Researcher: How does an antibody grip a surface where prolines and oily side chains lie among charges of both signs? That is the problem posed by this site on a DUF2249 domain-containing protein.

The target sequence is: MQSPASVVDRTDAPTDRPRETIDVRSLGPPEPLKRTLETLVDLSDETVLVQRNDRVPQFLFPKLEDRGYAHESVELEGEDEVVTVIWSPDA

The starting antibody Fv is: VH: QVQLVQSGAEVKKPGSSVKVSCKASGYTSDSNFIHWVRQAPGQGLEWIGVIDLDDSETAYNQKFKGRATITADKSTSTAYMELSSLRSEDTAVYYCARRGKAPYSDLRVLSVWGQGTLVTVSS VL: QIQLTQSPSSLSASVGDRVTITCSASSSSNRFYWYQQKPGKAPKAWIYKISNLVSGVPSRFSGSGSGTDYTLTISSLQPEDFATYYCQQDDESSLTFGGGTKVEIK

Structure prediction before any mutation:
Amino acid sequence: MQSPASVVDRTDAPTDRPRETIDVRSLGPPEPLKRTLETLVDLSDETVLVQRNDRVPQFLFPKLEDRGYAHESVELEGEDEVVTVIWSPDA
Amino acid sequence: QVQLVQSGAEVKKPGSSVKVSCKASGYTSDSNFIHWVRQAPGQGLEWIGVIDLDDSETAYNQKFKGRATITADKSTSTAYMELSSLRSEDTAVYYCARRGKAPYSDLRVLSVWGQGTLVTVSS
Amino acid sequence: QIQLTQSPSSLSASVGDRVTITCSASSSSNRFYWYQQKPGKAPKAWIYKISNLVSGVPSRFSGSGSGTDYTLTISSLQPEDFATYYCQQDDESSLTFGGGTKVEIK
């Protein structure tokens, strides 16, 4: 019942920044990884990116960290959905 | 309707290389990723790798890294797969494939396949 | 990398038989699929997300999965169902196919 953007409040991400959401649950490899990284290039450093996925995107994490992003994933109870919140800690 | 048309069969000697082409036609809508999959005679399917036709970005099965090279020509909507240092066990039908158009967002299967290209490696 | 062990490698059955094919994965995922392939033809997508039939697939086919074990079942085998069936799973960067199960006329 929670909106994906409201999951940000359950993480260490800043809660006073703009939020954008992408849904990669219908995409096959390597599209989720590519789509997420491309979206981050287009967003301002202040924007928190909310990724909707059907798995914890563990191969994404090193790529985010190399680019200076923080991240936190929340597995939604009773749902086949994992939300990964991505933000720049230095913004 | 999306179609994938592959180049014709090839006979190669061990130690040489082969380059198979896959031309996409019909439309290039929401996904331009072309996968390469091979099948040795009487054997199962083996994924080789994938390319984004839009910017030539690739990913490979680790087994083929160093021997397989996947490239694209965006102007002709054509992907290529080159396999070097051929051995007899590389004899297979090589397929290109992509996801179908998913009007309801939940189909992540490879539903569009080329006709296959038989590559025979013999001495 | 994902590993899929598909069994049996082949089976013989008669028209009307119930057929069950299994696939064991190294990891659990909803990203689990089945393909049908007939000789000389490219594979056809058959079942997606464990249990959903691709449009046009007859209702005698079903898929299920629990943990890392997945099955494809044909409730009453028909002449057009004699083919090889492959399971497939993906991770974030790769696709893996099972070894295939050839269903033959007894």

Modeller: It has to cover nonpolar surface without stranding charged groups away from water or a partner. All the structures and binding changes here are computed predictions, not observations. Binder residues carry a VH or VL label, target residues carry none, and numbering runs sequentially along each chain.

Researcher: What does VH L107R do in CDR-H3?

Modeller: VH Leu107 only grazes the target's Ser26. With arginine, predicted affinity is lower. No reliable pose emerges, and so slight an original contact does not explain the loss.

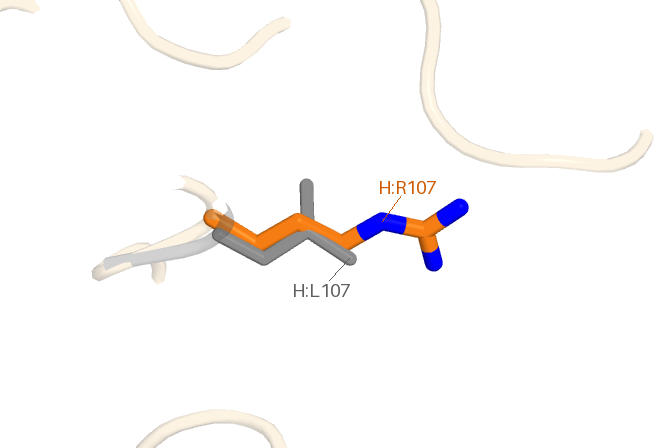
VH L107R is overlaid on the earlier pose, old side chain gray and new orange, with target residues, blue elsewhere, too distant to draw. These views use one predicted model apiece and draw its polar contacts as dashes; the text follows the consensus of the predictions, so the two can differ.

Researcher: And VL R31Y, in CDR-L1?

Modeller: VL Arg31 hydrogen-bonds to Asn53 and the Leu27 backbone, forms a salt bridge with Asp54, and rests against the like-charged Arg55. This design is a poorer predicted binder than the start. Its placement is uncertain, but a rigid ring may fit badly among those polar groups.

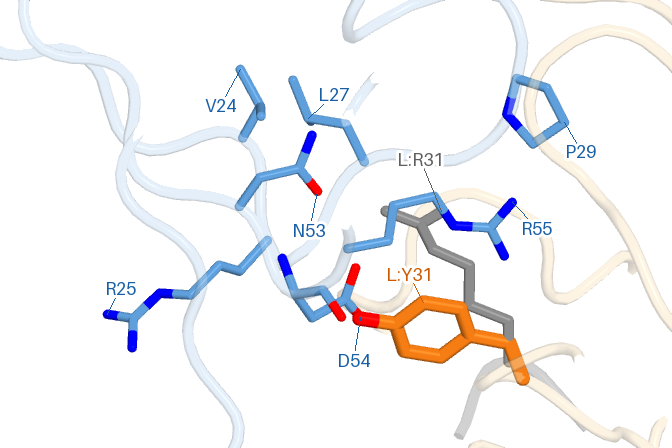
VL R31Y is overlaid on the earlier pose near target Leu27, Asn53, Asp54 and Arg55.

Researcher: What about a small residue there, VL R31A?

Modeller: That removes the same arginine contacts, and predicted affinity is lower. There is no dependable structure, though alanine plausibly leaves the polar patch without a partner.

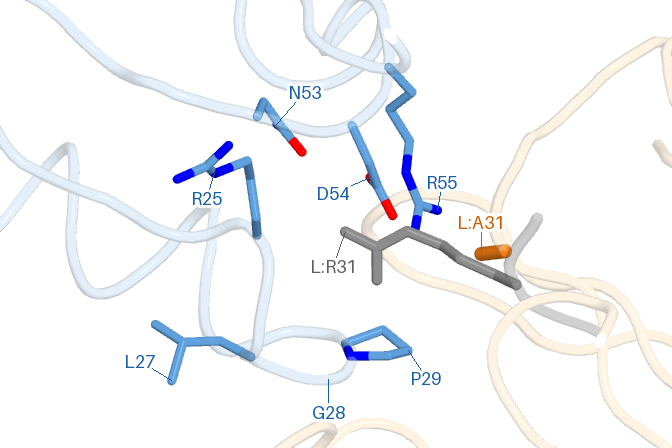
VL R31A appears with target Leu27, Asn53, Asp54 and Arg55.

Researcher: How does the neighbouring edit, VL N30Y, fare?

Modeller: VL Asn30 lies against Asp80 and hydrogen-bonds to it. Tyrosine gives a poorer predicted binder with no trustworthy pose. It may be too long to preserve that close contact.

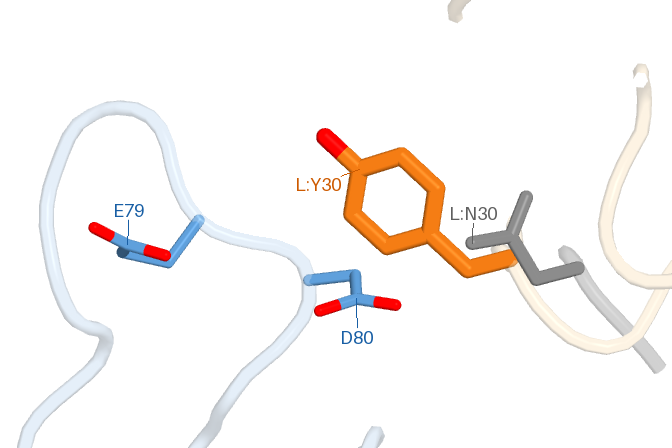
VL N30Y is shown beside target Glu79 and Asp80.

Researcher: In CDR-H2, what happens with VH D52Y?

Modeller: VH Asp52 forms a salt bridge with Lys34, on a target helix. Predicted affinity is lower after the edit. The new contacts are unresolved, but losing the charge pair is a likely cost.

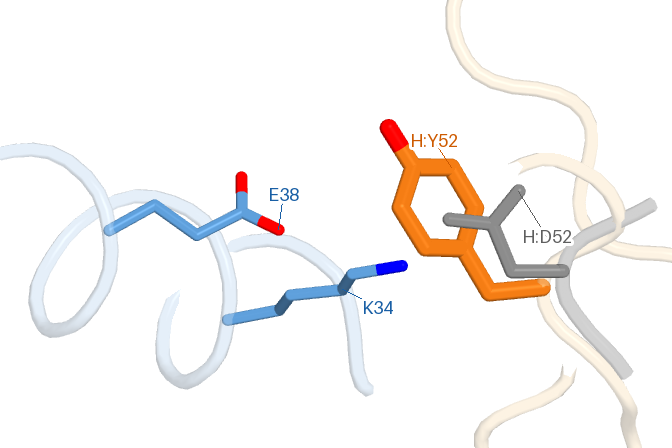
VH D52Y is superimposed on the earlier pose by target Lys34 and Glu38.

Researcher: And VL S94I, in CDR-L3?

Modeller: VL Ser94 just brushes Pro29. The isoleucine design is a poorer predicted binder and cannot be placed with confidence. The contacts offer no clear reason.

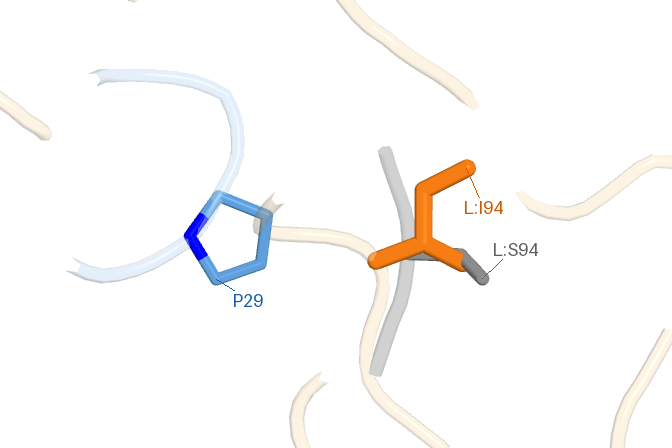
VL S94I is laid onto the earlier pose beside target Pro29.

Researcher: What about VL E92V in the same loop?

Modeller: VL Glu92 lies against Leu33, Pro57 and Phe59, and hydrogen-bonds to the backbone of Gln58 and Phe59. Predicted affinity is lower with valine. The geometry is uncertain, but valine's side chain cannot accept hydrogen bonds, which probably matters at the start of a helix, where backbone NH groups are exposed.

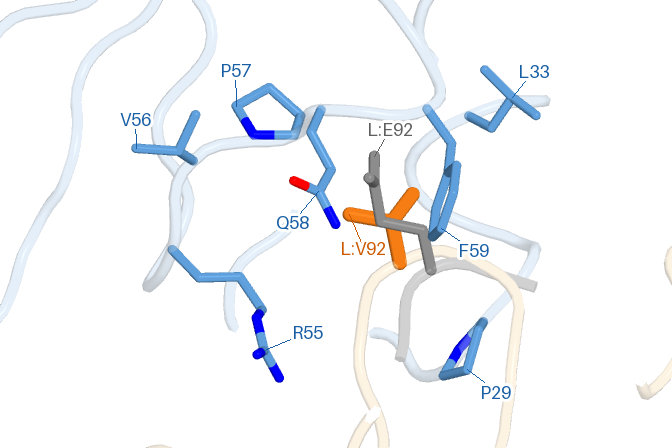
VL E92V appears among target Leu33, Pro57, Gln58 and Phe59.

Researcher: How does VH E57W do, back in CDR-H2?

Modeller: VH Glu57 rests on Lys34 and pairs with its charge. Tryptophan makes a poorer predicted binder, without a convincing pose. Its large double ring may not fit well enough to repay the lost salt bridge.

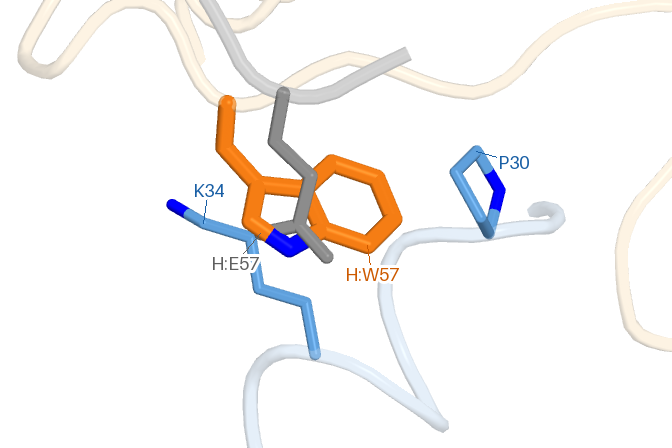
VH E57W is drawn with target Pro30 and Lys34.

Researcher: And VL D91I, in CDR-L3?

Modeller: VL Asp91 sits against Phe59. Predicted affinity is lower, so the starting design remains the current lead. No reliable pose is available, and the contacts do not explain why an oily residue fares badly beside that ring.

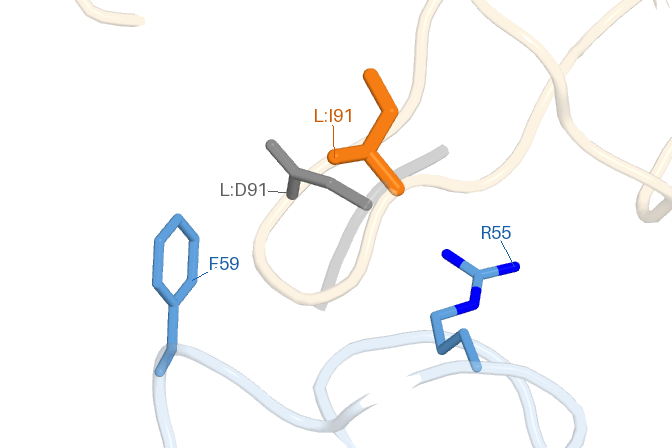
VL D91I is shown near target Arg55 and Phe59.

Researcher: What does VH E57Y do?

Modeller: It replaces the glutamate that lies along Lys34 and forms a salt bridge with it. Predicted affinity is higher, and this becomes the current lead. VH Tyr57 contacts both Pro30 and Lys34, and VH Ala59 now meets Pro30 too. The ring probably covers the proline and the lysine's hydrocarbon stem, while VH Asp52 and VH Asp55 still balance the charge. Given the tryptophan result, shape seems to count as well as aromatic character.

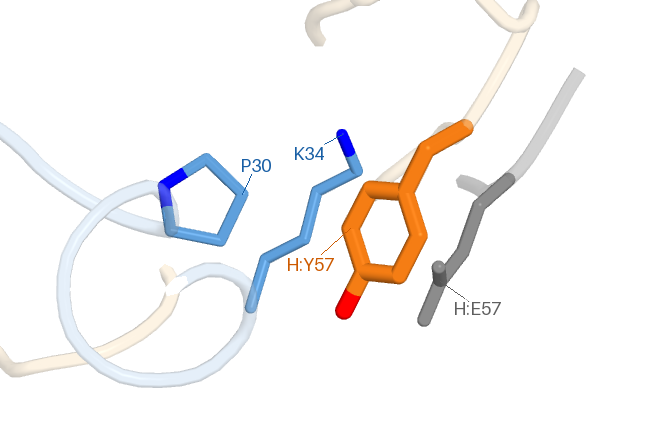
VH E57Y is drawn with target Pro30 and Lys34.

Researcher: On that background, what about VL R31N?

Modeller: Here VL Arg31 hydrogen-bonds to Asn53, pairs with Asp54, and lies against both Asp54 and Arg55. Predicted affinity is about unchanged, and the current lead keeps arginine. Asparagine only skims Asp54 and Arg55. Relief from Arg55's repulsion may offset the lost bonds, with a compact amide suiting the polar surroundings better than alanine or tyrosine. Those edits have a different background, however, so the comparison is loose.

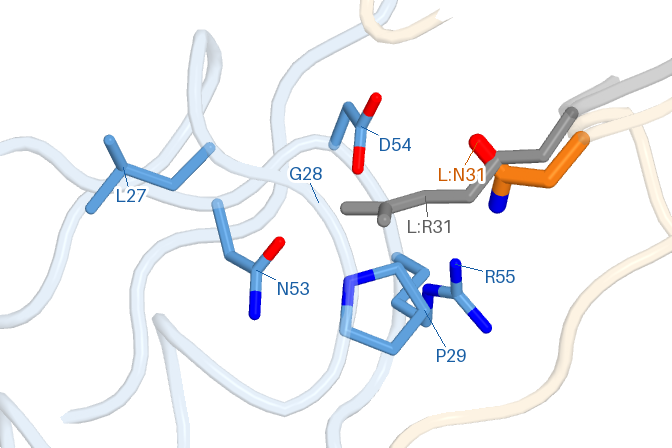
VL R31N appears with target Asn53, Asp54 and Arg55.

Researcher: What happens with a charge reversal in CDR-H3, VH R108E?

Modeller: VH Arg108 contacts Ser26, Leu27 and Gly28 and forms a salt bridge with Asp54. The glutamate design is a better predicted binder and takes over as the current lead. VH Glu108 still touches Ser26 and Leu27. VL Arg31 gains hydrogen bonds to the backbone of Val24 and Arg25, and VL Lys49 to that of Arg25, although VL Asp90 loses its salt bridge with Arg55. Less crowding of positive charge may let those basic VL residues settle onto the target loop.

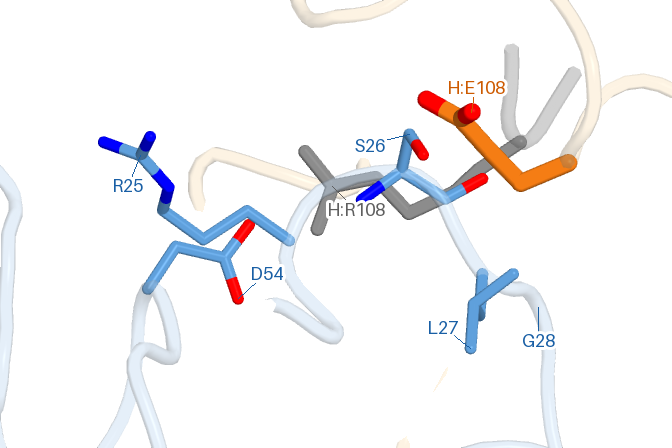
VH R108E is shown with target Arg25, Ser26, Leu27, Gly28 and Asp54.

Researcher: And VL S93V, in CDR-L3?

Modeller: VL Ser93 makes only glancing contact with Pro29, Leu33 and Phe59. With valine, predicted affinity is higher, and the edit joins the current lead. VL Val93 nestles against Pro30 and Leu33, probably filling a small nonpolar gap.

Elsewhere, VL Asp90 regains its Arg55 salt bridge but loses a backbone hydrogen bond to that residue. VL Asn30 gains a hydrogen bond to the Asp54 backbone, and VL Glu92 one to the Leu60 backbone. Packing is lost between VH Asp52 and Lys34, and between VH Ala59 and Pro30, so the effect may not be purely local.

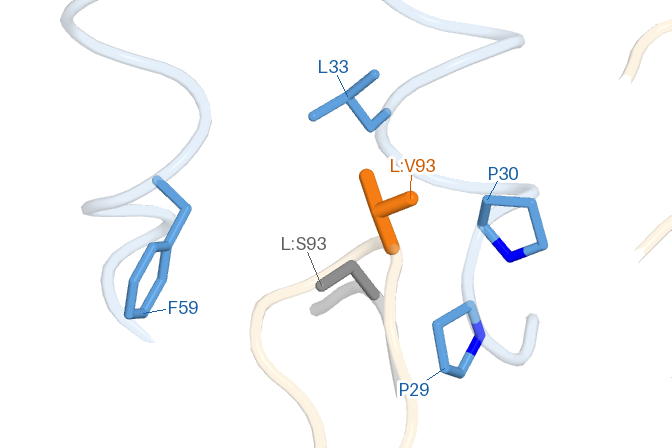
VL S93V appears among target Pro29, Pro30, Leu33 and Phe59.

Researcher: What about a larger side chain there, VL V93F?

Modeller: It replaces the valine resting on Pro30 and Leu33. Predicted affinity is far lower, so valine stays. No credible pose results. The likely reading is a space that serine underfills, valine suits and phenylalanine overfills.

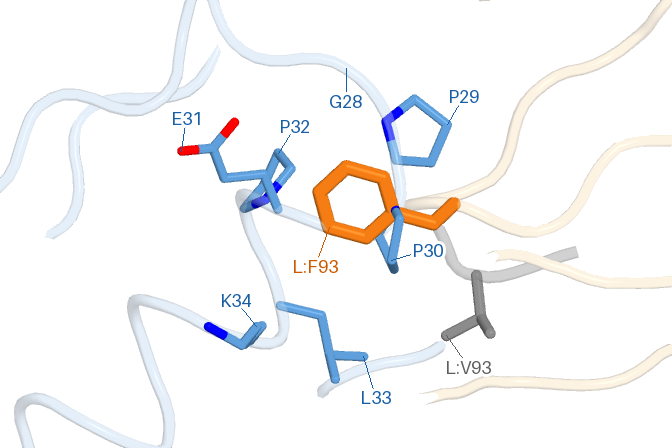
VL V93F is overlaid on the earlier pose near target Pro29, Pro30, Leu33 and Lys34.

Researcher: How does VH H35Y fare, in CDR-H1?

Modeller: VH His35 scarcely reaches Pro29 and Pro30. The design is a poorer predicted binder than the current lead, which keeps histidine. Tyrosine hydrogen-bonds to the Pro29 backbone, and VL Val93 picks up Phe59. However, VL Asn30 loses its bond to the Asp54 backbone, and VL Arg31 loses both its bond to the Val24 backbone and its packing against Arg55. The longer side chain may nudge the target away from CDR-L1.

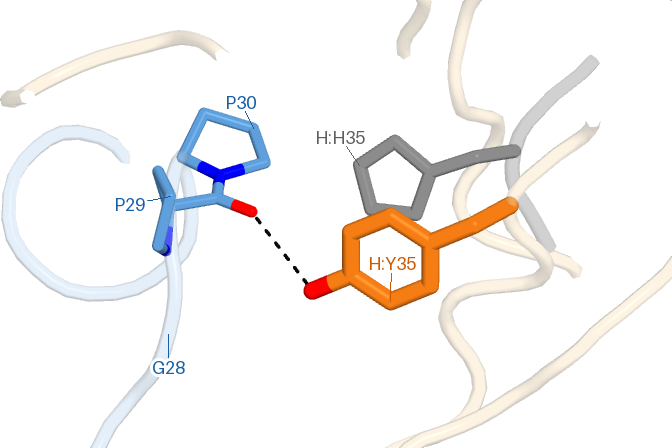
VH H35Y is shown beside target Gly28, Pro29 and Pro30.

Researcher: Which design is best overall?

Modeller: The one carrying VH E57Y, VH R108E and VL S93V. It is a far better predicted binder than the start, with moderate confidence in its modelled interface.

Its sequence is: VH: QVQLVQSGAEVKKPGSSVKVSCKASGYTSDSNFIHWVRQAPGQGLEWIGVIDLDDSYTAYNQKFKGRATITADKSTSTAYMELSSLRSEDTAVYYCARRGKAPYSDLEVLSVWGQGTLVTVSS VL: QIQLTQSPSSLSASVGDRVTITCSASSSSNRFYWYQQKPGKAPKAWIYKISNLVSGVPSRFSGSGSGTDYTLTISSLQPEDFATYYCQQDDEVSLTFGGGTKVEIK

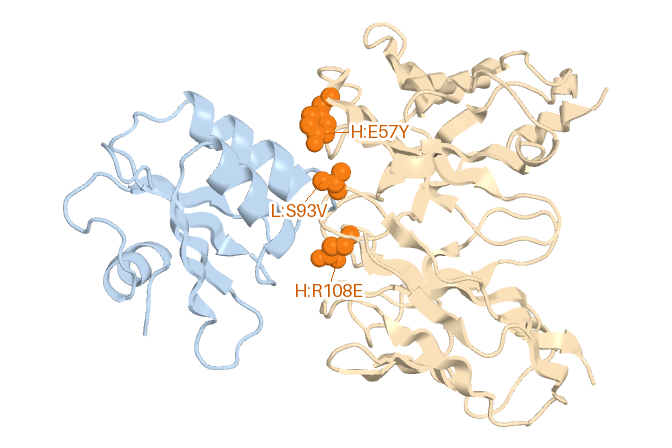
The whole final complex shows the target in pale blue, the binder in pale orange, and side chains changed from the start as orange spheres.

Researcher: So what does this target want from a binder?

Modeller: The predictions favor closely fitted cover for Pro29, Pro30 and Leu33: tyrosine at VH 57 and a small branched side chain at VL 93, alongside VH Phe33, VH Val50 and VL Leu95.

Around that patch they favor polar partners. VH Asp52 and VH Asp55 pair with Lys34, VL Asp90 pairs with Arg55, and VL Glu92 holds the backbone from Gln58 to Leu60. VL Asn30, VL Arg31 and VL Lys49 meet Asp54, though asparagine appears tolerated at VL 31. At VH 108 they favor glutamate over arginine, probably through its effect on neighbours.

They disfavor oversized rings at VL 93, VH 57 and VH 35, arginine at VH 107, isoleucine at VL 91 or VL 94, and nonpolar or aromatic replacements at VH 52, VL 30, VL 31 and VL 92.